# Antibody Fv replacements against a 4-fold beta flower domain-containing protein

Target, a 4-fold beta flower domain-containing protein from Chloroflexota: MRGVYDRKGEQFAYLQGDKLFTIEGEPTGYLRGEYIVDLQDNRVWRLVGDGLHSLDGSETIGYIGPETQLDYDY

Starting Fv, numbered sequentially along each chain: VH: QVQLQESGPGLVKPSETLSLTCAVSGYSDLDKYNKGWIRQPPGKGLEWIGSIFYNGNTLYNPSLKSRVTISVDTSKNQFSLKLSSVTAADTAVYYCAGSENDIFEFDNWGQGTLVTVSS VL: QSVLTQPPSVSAAPGQKVTISCSGSSSITPLDRVSWYQQLPGTAPKLLIYDNNKRPSGIPDRFSGSKSGTSATLGITGLQTGDEADYYCGTADNYFNAVFGGGTKLEIK

In silico complex, binder last:
């Protein structure tokens, strides 16, 4: 499992496999190749390595953190 | 007002581990402070070593990642750097720094400490 | 390794103005949220500019920042002998690592 963080280093989501979840555990999207997509497969962000960017490349959104142990089931 | 101060040995032998601590005072906002280590070899530019964030998550410079550990001790309001297997190329002034608004906009710096790697 | 390119040095006379450039390589697209640091001789760096063009409290408005494309610029007007220092740009690369430019030495003649 990998946390997803904004530019302040605050976690706002996580990836479990190719599935993206809110902090509350609600499905909200997928990792598809070099893109994050929403539940309707619309592209939302572009991924370069672990860096997240707006689709047009004008903004850096945040980053995907390292693989960690699974979070506690809360 | 946040203040940062580096401490640790100024001389380290080759192949050993460089170990530094940064003491943080004025820490009412410490949990929102992103904490970083930056070094500067004598006469050269700044090099980011790594950072540790609000939830203890870390980012490391890829060129140093295999040798670097950054950790925090919240009970002492301190964070630390360990750099293993040092060589003469690791001789530098080491700075700790903090970032309030963006992960890499370092708005507060310690005074720096020179660490020399020599036999 | 630095992927931000700065000129090694610039010089100007007191009272004049100078610009210092900072150019990103292909691993820095976009060039976003650029910061600038002043390092006076023998001291720690100090943040001059953040978020491309914003000044922290206490930084006079004769220091300015801008960006265009893959390039950023620090402008300094009304140069004083106390401005003689090394200046560094900083940002995140595409892989979300902090990177600094190689530094520019400003000489006041």
């Amino acid at each position: 499992m990998r946390g997803v963080y904004d530019r302040k280093g605050e976690q706002f989501a996580y990836l479990q496999g190719d599935k993206l979840f809110t902090i509350e555990g609600e499905p909200t999207g997928y990792l598809r190749g070099e893109y994050i997509v929403d539940l309707q497969d619309n592209r939302v962000w572009r991924l370069v390595g672990d860096g997240l960017h707006s689709l047009d490349g004008s903004e850096t959104i945040g980053y995907i953190g390292p693989e960690t142990q699974l979070d506690y089931d809360y | 007002q946040v203040q940062l101060q580096e401490s640790g040995p100024g001389l380290v032998k080759p192949s050993e581990t460089l170990s530094l601590t940064c003491a943080v005072s004025g820490y009412s906002d410490l949990d929102k402070y992103n904490k970083g280590w930056i070094r500067q070899p004598p006469g050269k530019g700044l090099e980011w070593i790594g950072s540790i964030f609000y939830n203890g998550n870390t980012l490391y410079n890829p060129s140093l990642k295999s040798r670097v550990t950054i950790s925090v001790d919240t009970s002492k309001n301190q964070f630390s750097l360990k750099l293993s297997s040092v060589t003469a190329a690791d001789t530098a002034v080491y700075y700790c720094a903090g970032s309030e608004n963006d992960i890499f906009e370092f708005d507060n710096w310690g005074q720096g400490t020179l660490v020399t790697v020599s036999s | 390794q630095s992927v931000l390119t700065q000129p090694p040095s610039v010089s100007a006379a007191p009272g004049q103005k100078v610009t210092i450039s900072c150019s990103g390589s292909s691993s820095i697209t976009p060039l976003d949220r650029v910061s600038w640091y002043q390092q006076l001789p023998g001291t720690a760096p100090k943040l001059l500019i953040y978020d491309n063009n914003k000044r922290p409290s206490g930084i006079p408005d004769r220091f300015s920042g801008s960006k265009s494309g893959t390039s950023a610029t620090l402008g300094i007007t009304g140069l004083q002998t106390g401005d003689e220092a090394d200046y560094y740009c900083g940002t995140a690369d595409n892989y979300f690592n902090a990177v600094f430019g190689g530094g520019t030495k400003l000489e006041i003649k």

All structures and outcomes here are computed, not measured in an assay.

## The Arg7 loop and nearby strands

Round 1 changes VH aspartate 102 to serine, VL proline 30 to alanine and VL tyrosine 95 to serine, for a large predicted loss. Asp102 formed a salt bridge with target Arg7, Pro30 touched target Gly57, and Tyr95 covered target Val48 and Gly49. The variant has no reliable placement, and the replacements cannot be judged separately.

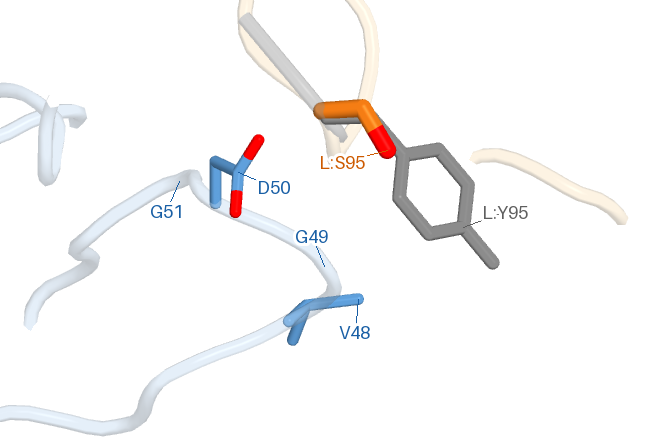
VL tyrosine 95 to serine near target Val48 and Gly49, with the old side chain gray, the new one orange and target residues blue. Each close-up shows one of several predicted models, with close polar atoms joined by dashes; only those that persist from model to model count as bonds in the text.

In round 2, VL aspartate 32 to histidine is predicted to weaken binding greatly. Asp32 hydrogen-bonded to the backbone of target Thr60, and a bulkier, largely neutral ring may not reproduce that bond. The bound arrangement becomes uncertain.

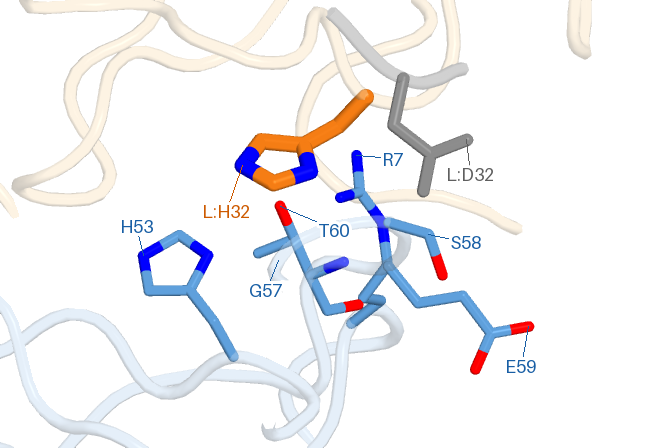
VL aspartate 32 to histidine, overlaid on the earlier pose, near target Arg7 and Thr60.

Round 3 combines VH tyrosine 54 to phenylalanine, VL alanine 92 to leucine and VL phenylalanine 96 to leucine. It comes out ahead in the prediction and becomes the current lead. Phe54 adds target Gly9 to its contact with Glu10, and Leu92 rests against target Arg7, which alanine only grazed. Leu96 keeps target Tyr63 but trades Arg7, Thr60 and Gly62 for Gly51. VH Asn55 takes over from VH Asn57 in hydrogen-bonding to Tyr63. No replacement can be credited alone.

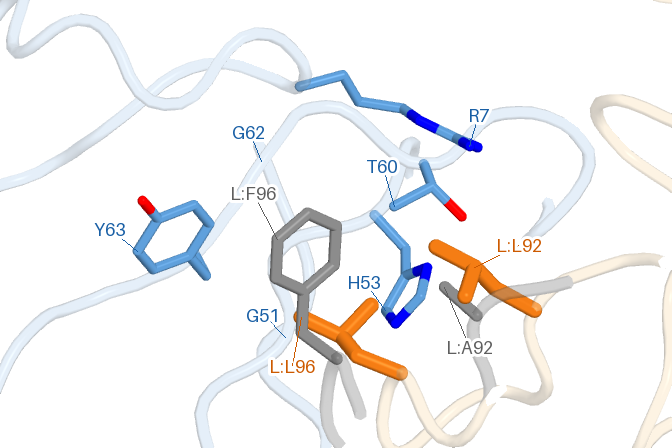
VL phenylalanine 96 to leucine and alanine 92 to leucine, with target Arg7, Gly51 and Tyr63.

With VH isoleucine 103 to threonine, round 4 is predicted to bind far more weakly, and its placement is unreliable. Ile103 paired backbone to backbone with target Arg7 and lay against target Tyr63. Threonine could keep the backbone bond, so the loss of nonpolar bulk is the likelier cause.

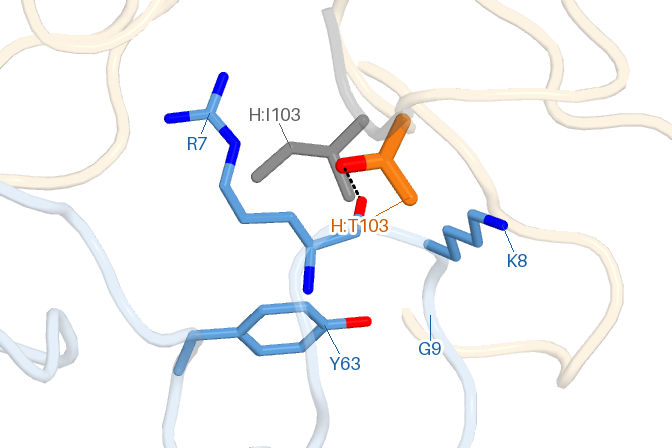
VH isoleucine 103 to threonine, with target Arg7 and Tyr63.

Round 5 tries VH isoleucine 103 to proline, VL aspartate 32 to methionine and VL leucine 96 to tyrosine, and falls far behind in the prediction. No dependable complex emerges. Proline lacks a backbone NH, which may disrupt pairing with target Arg7, and methionine cannot form the salt bridge Asp32 now makes with that arginine. Tyrosine's fit where Leu96 met target Gly51 and Tyr63 remains unknown.

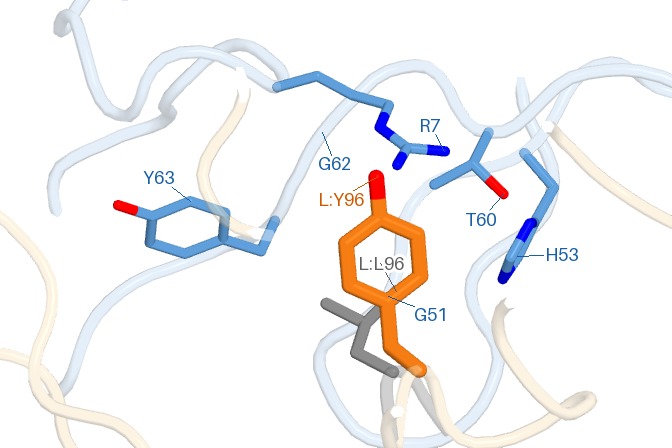
VL leucine 96 to tyrosine, overlaid on the earlier pose, near target Gly51 and Tyr63.

VL leucine 92 to glutamine, in round 6, leaves predicted binding essentially unchanged, and the current lead stays. Packing against target Arg7 gives way to hydrogen bonds with Arg7 and Thr60, suggesting that this position tolerates either chemistry.

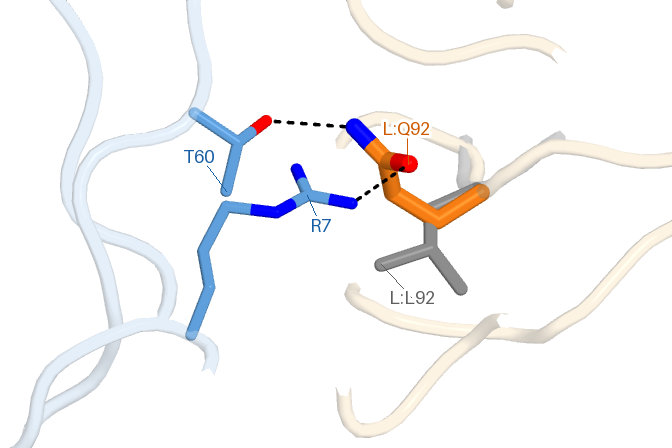
VL leucine 92 to glutamine, with target Arg7 and Thr60.

## The Gly9–Glu10 edge and the His53 and Tyr63 strands

Round 7 changes VH phenylalanine 54 to glutamine, VH aspartate 102 to glutamine and VL arginine 33 to asparagine. The predicted loss is large, with no trustworthy pose. Removing Arg33 should ease repulsion from target Arg7, but its packing there is at stake too, along with the Asp102 salt bridge and the ring covering target Gly9 and Glu10.

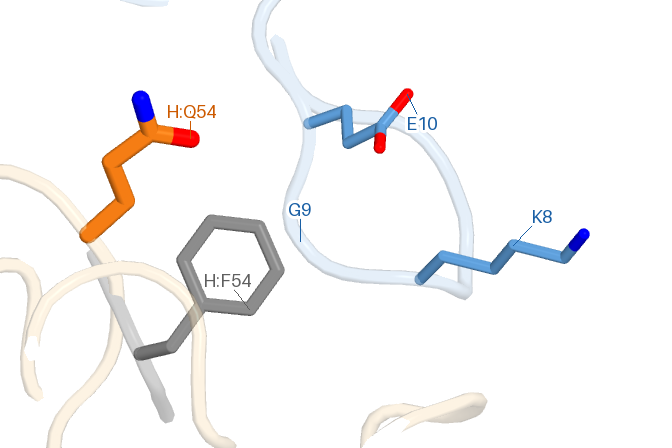
VH phenylalanine 54 to glutamine, with target Lys8, Gly9 and Glu10.

Round 8 brings VH phenylalanine 53 to leucine, VL asparagine 94 to tyrosine and VL leucine 96 to phenylalanine. The set is predicted to bind more tightly and becomes the current lead. Tyr94 retains the Val48 contact and backbone bond to His53 on the target, while adding packing against His53 and Gly57 and a hydrogen bond to the Gly57 backbone. The restored Phe96 spans target Thr60, Gly62 and Tyr63, and Leu53 still meets Tyr63. Broader aromatic coverage plausibly helps, though no replacement is isolated.

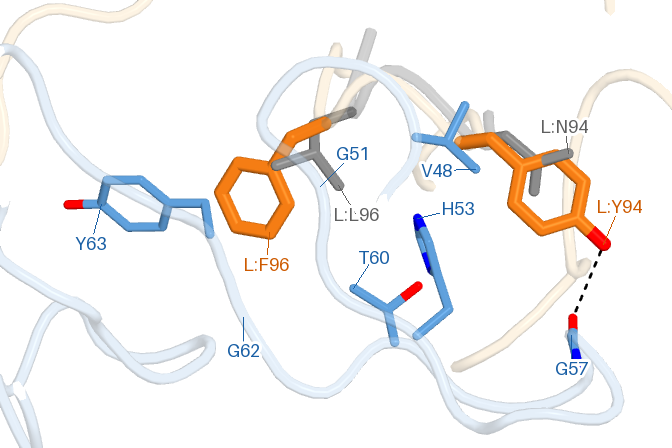
VL asparagine 94 to tyrosine and leucine 96 to phenylalanine, with target Val48, His53, Gly57 and Tyr63.

In round 9, VH phenylalanine 54 to aspartate, VH asparagine 57 to tyrosine and VL tyrosine 94 to valine are together predicted to weaken binding sharply. Asp54 only brushes target Gly9, and its charge may be unwelcome near Glu10. Val94 scarcely reaches target Val48 and His53. Tyr57 leaves target Tyr5 and gains a hydrogen bond to Asp50 and packing on Tyr63, Gly65 and Pro66, apparently without compensating.

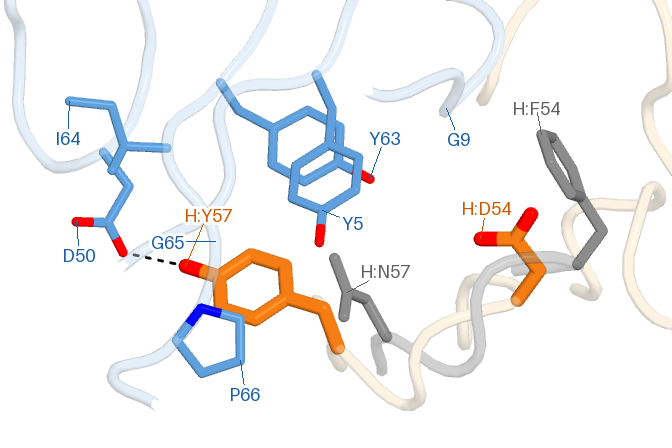
VH asparagine 57 to tyrosine and phenylalanine 54 to aspartate, with target Gly9, Asp50, Tyr63 and Pro66.

## Around Arg7 and Thr60

Round 10 returns VL leucine 92 to alanine, a predicted gain that is carried forward. Leucine lay against target Arg7 and Thr60, whereas alanine only skims Arg7, and VL Asp32 loses a backbone bond to that arginine. These contacts do not explain the gain. Bulk here appears unnecessary, so Leu92 may not have driven round 3.

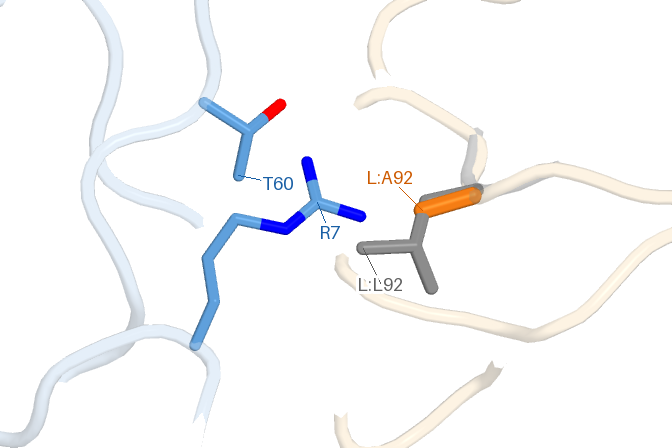
VL leucine 92 to alanine, with target Arg7 and Thr60.

Round 11 alters VL alone: aspartate 32 to glutamine, tyrosine 95 to phenylalanine and phenylalanine 96 to glutamine. It comes out far behind in the prediction, without a credible pose. Position 95 keeps a ring for target Val48, but the Asp32 charge facing target Arg7 and the Phe96 ring over target Gly62 and Tyr63 both disappear. Either could matter.

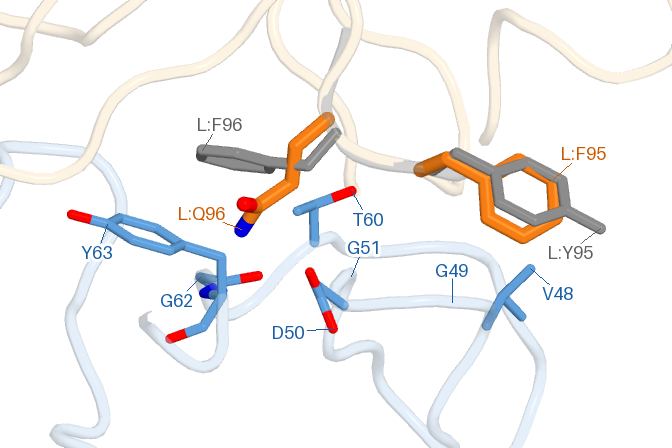
VL phenylalanine 96 to glutamine and tyrosine 95 to phenylalanine, overlaid on the earlier pose, near target Val48, Gly62 and Tyr63.

VH aspartate 102 to proline gives round 12 a large predicted loss and an uncertain placement. Proline removes the salt bridge to target Arg7 and may also distort CDR-H3 beside Ile103, so charge and loop shape cannot be separated.

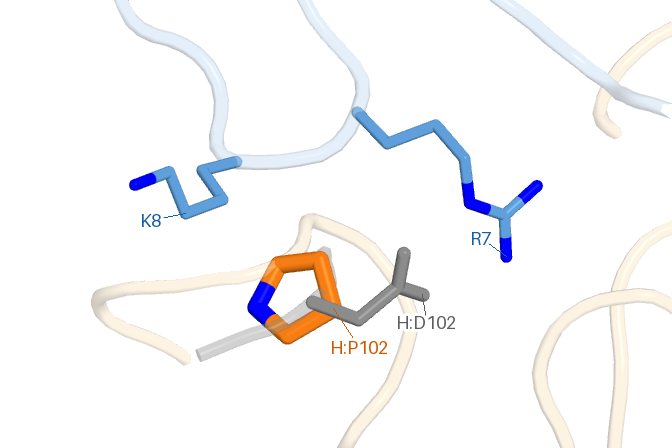
VH aspartate 102 to proline, with target Arg7 and Lys8.

## The Tyr5–Tyr63 face and the VL contacts

Round 13 combines VH asparagine 55 to arginine, VL proline 30 to glycine and VL arginine 33 to phenylalanine, and is predicted to bind much more weakly. Asn55 touched target Tyr5 and hydrogen-bonded to Tyr63 and the Gly9 backbone, while Pro30 met target Ser58. Neither successor holds a stable contact. Phe33 lies against target Arg7 and Thr60 without charge repulsion, but VH Lys32 and Phe54 lose their hold on target Glu10.

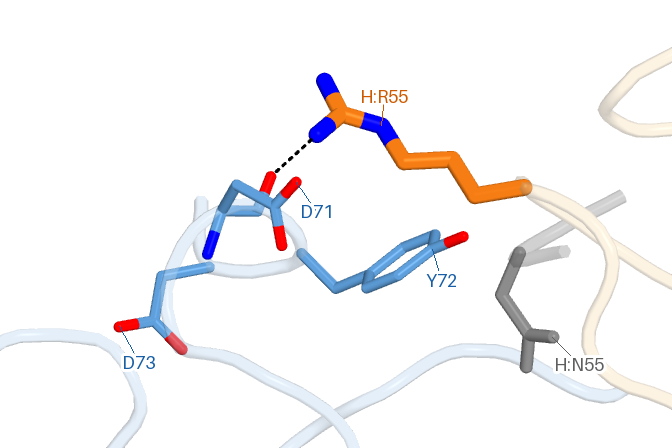
VH asparagine 55 to arginine, with the old binder overlaid on the new pose, near target Asp71, Tyr72 and Asp73.

For round 14, VH aspartate 102 to glutamate, VL tyrosine 94 to asparagine and VL phenylalanine 96 to glutamate produce a steep predicted loss. No pose is dependable. Glu102 preserves the charge at greater length, and Asn94 was tolerated earlier. Glu96 is a plausible cause, since it puts a charge where a ring met target Gly62 and Tyr63, but it is not tested alone.

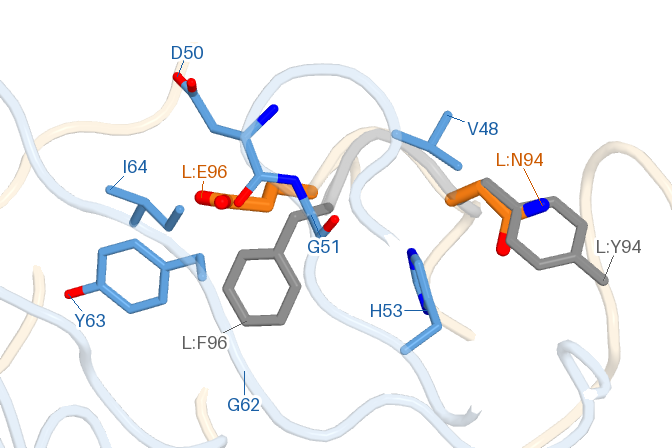
VL phenylalanine 96 to glutamate and tyrosine 94 to asparagine, overlaid on the earlier pose, near target Val48, His53 and Tyr63.

Round 15 changes VH asparagine 55 to tyrosine, VH asparagine 57 to arginine and VL tyrosine 95 to phenylalanine, and lands far behind in the prediction. Tyr55 makes no lasting contact. Arg57 gains a salt bridge with target Asp50, but both asparagines' hydrogen bonds to target Tyr63 are gone. Phe95 keeps target Val48 and loses Gly49. As in rounds 9 and 13, larger side chains seem unable to reproduce the asparagines' compact network.

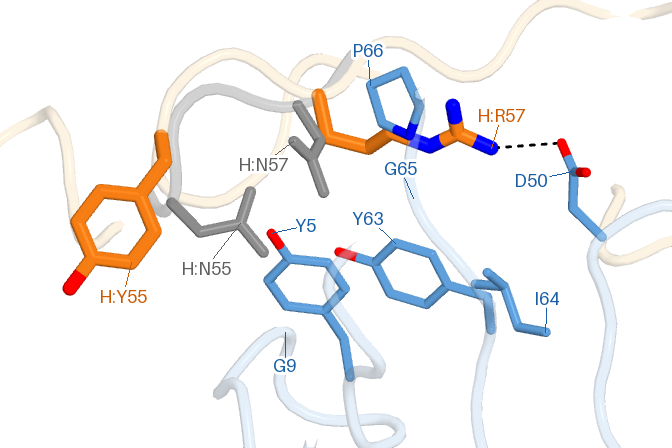
VH asparagine 57 to arginine and asparagine 55 to tyrosine, with target Tyr5, Asp50 and Tyr63.

## What the predictions favor

The best design comes from round 10 and is predicted to bind far more tightly than the start, with a confidently modelled interface. It retains VH phenylalanine 53 to leucine, VH tyrosine 54 to phenylalanine and VL asparagine 94 to tyrosine.

Its sequence: VH: QVQLQESGPGLVKPSETLSLTCAVSGYSDLDKYNKGWIRQPPGKGLEWIGSILFNGNTLYNPSLKSRVTISVDTSKNQFSLKLSSVTAADTAVYYCAGSENDIFEFDNWGQGTLVTVSS VL: QSVLTQPPSVSAAPGQKVTISCSGSSSITPLDRVSWYQQLPGTAPKLLIYDNNKRPSGIPDRFSGSKSGTSATLGITGLQTGDEADYYCGTADYYFNAVFGGGTKLEIK

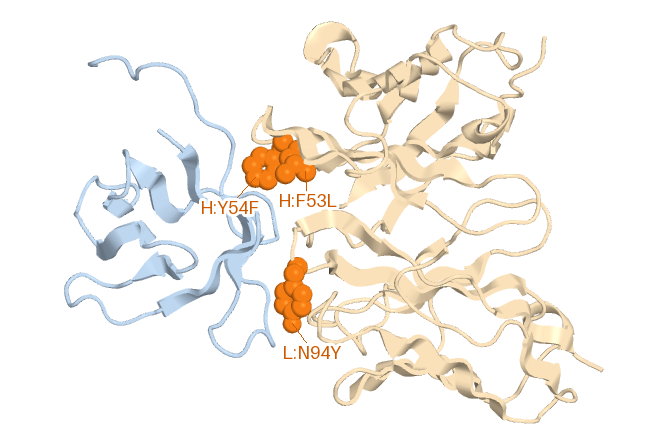
The whole final complex, with the target pale blue, the binder pale orange and side chains differing from the start as orange spheres.

Around target Arg7, the predictions favor aspartates at VH 102 and VL 32, and isoleucine at VH 103, which pairs with the arginine's backbone and reaches Tyr63. Single replacements support all three positions. VL 92 does best as alanine in the final setting.

Evidence elsewhere comes from combined replacements. Target Tyr63 appears to suit nonpolar neighbors at VH 53 and VL 96, and small hydrogen-bonding amides at VH 55 and 57. The target's Gly9–Glu10 edge favors a ring at VH 54, with VH Lys32 supplying a countercharge. Tyrosines at VL 94 and 95 cover the target's Val48 and His53 surface.

The predictions argue against removing the acids near Arg7, putting proline at VH 102 or 103, substituting small or polar residues for the contacting rings, and enlarging the asparagines. Designs that reach target Asp50 at the expense of the existing network come out behind.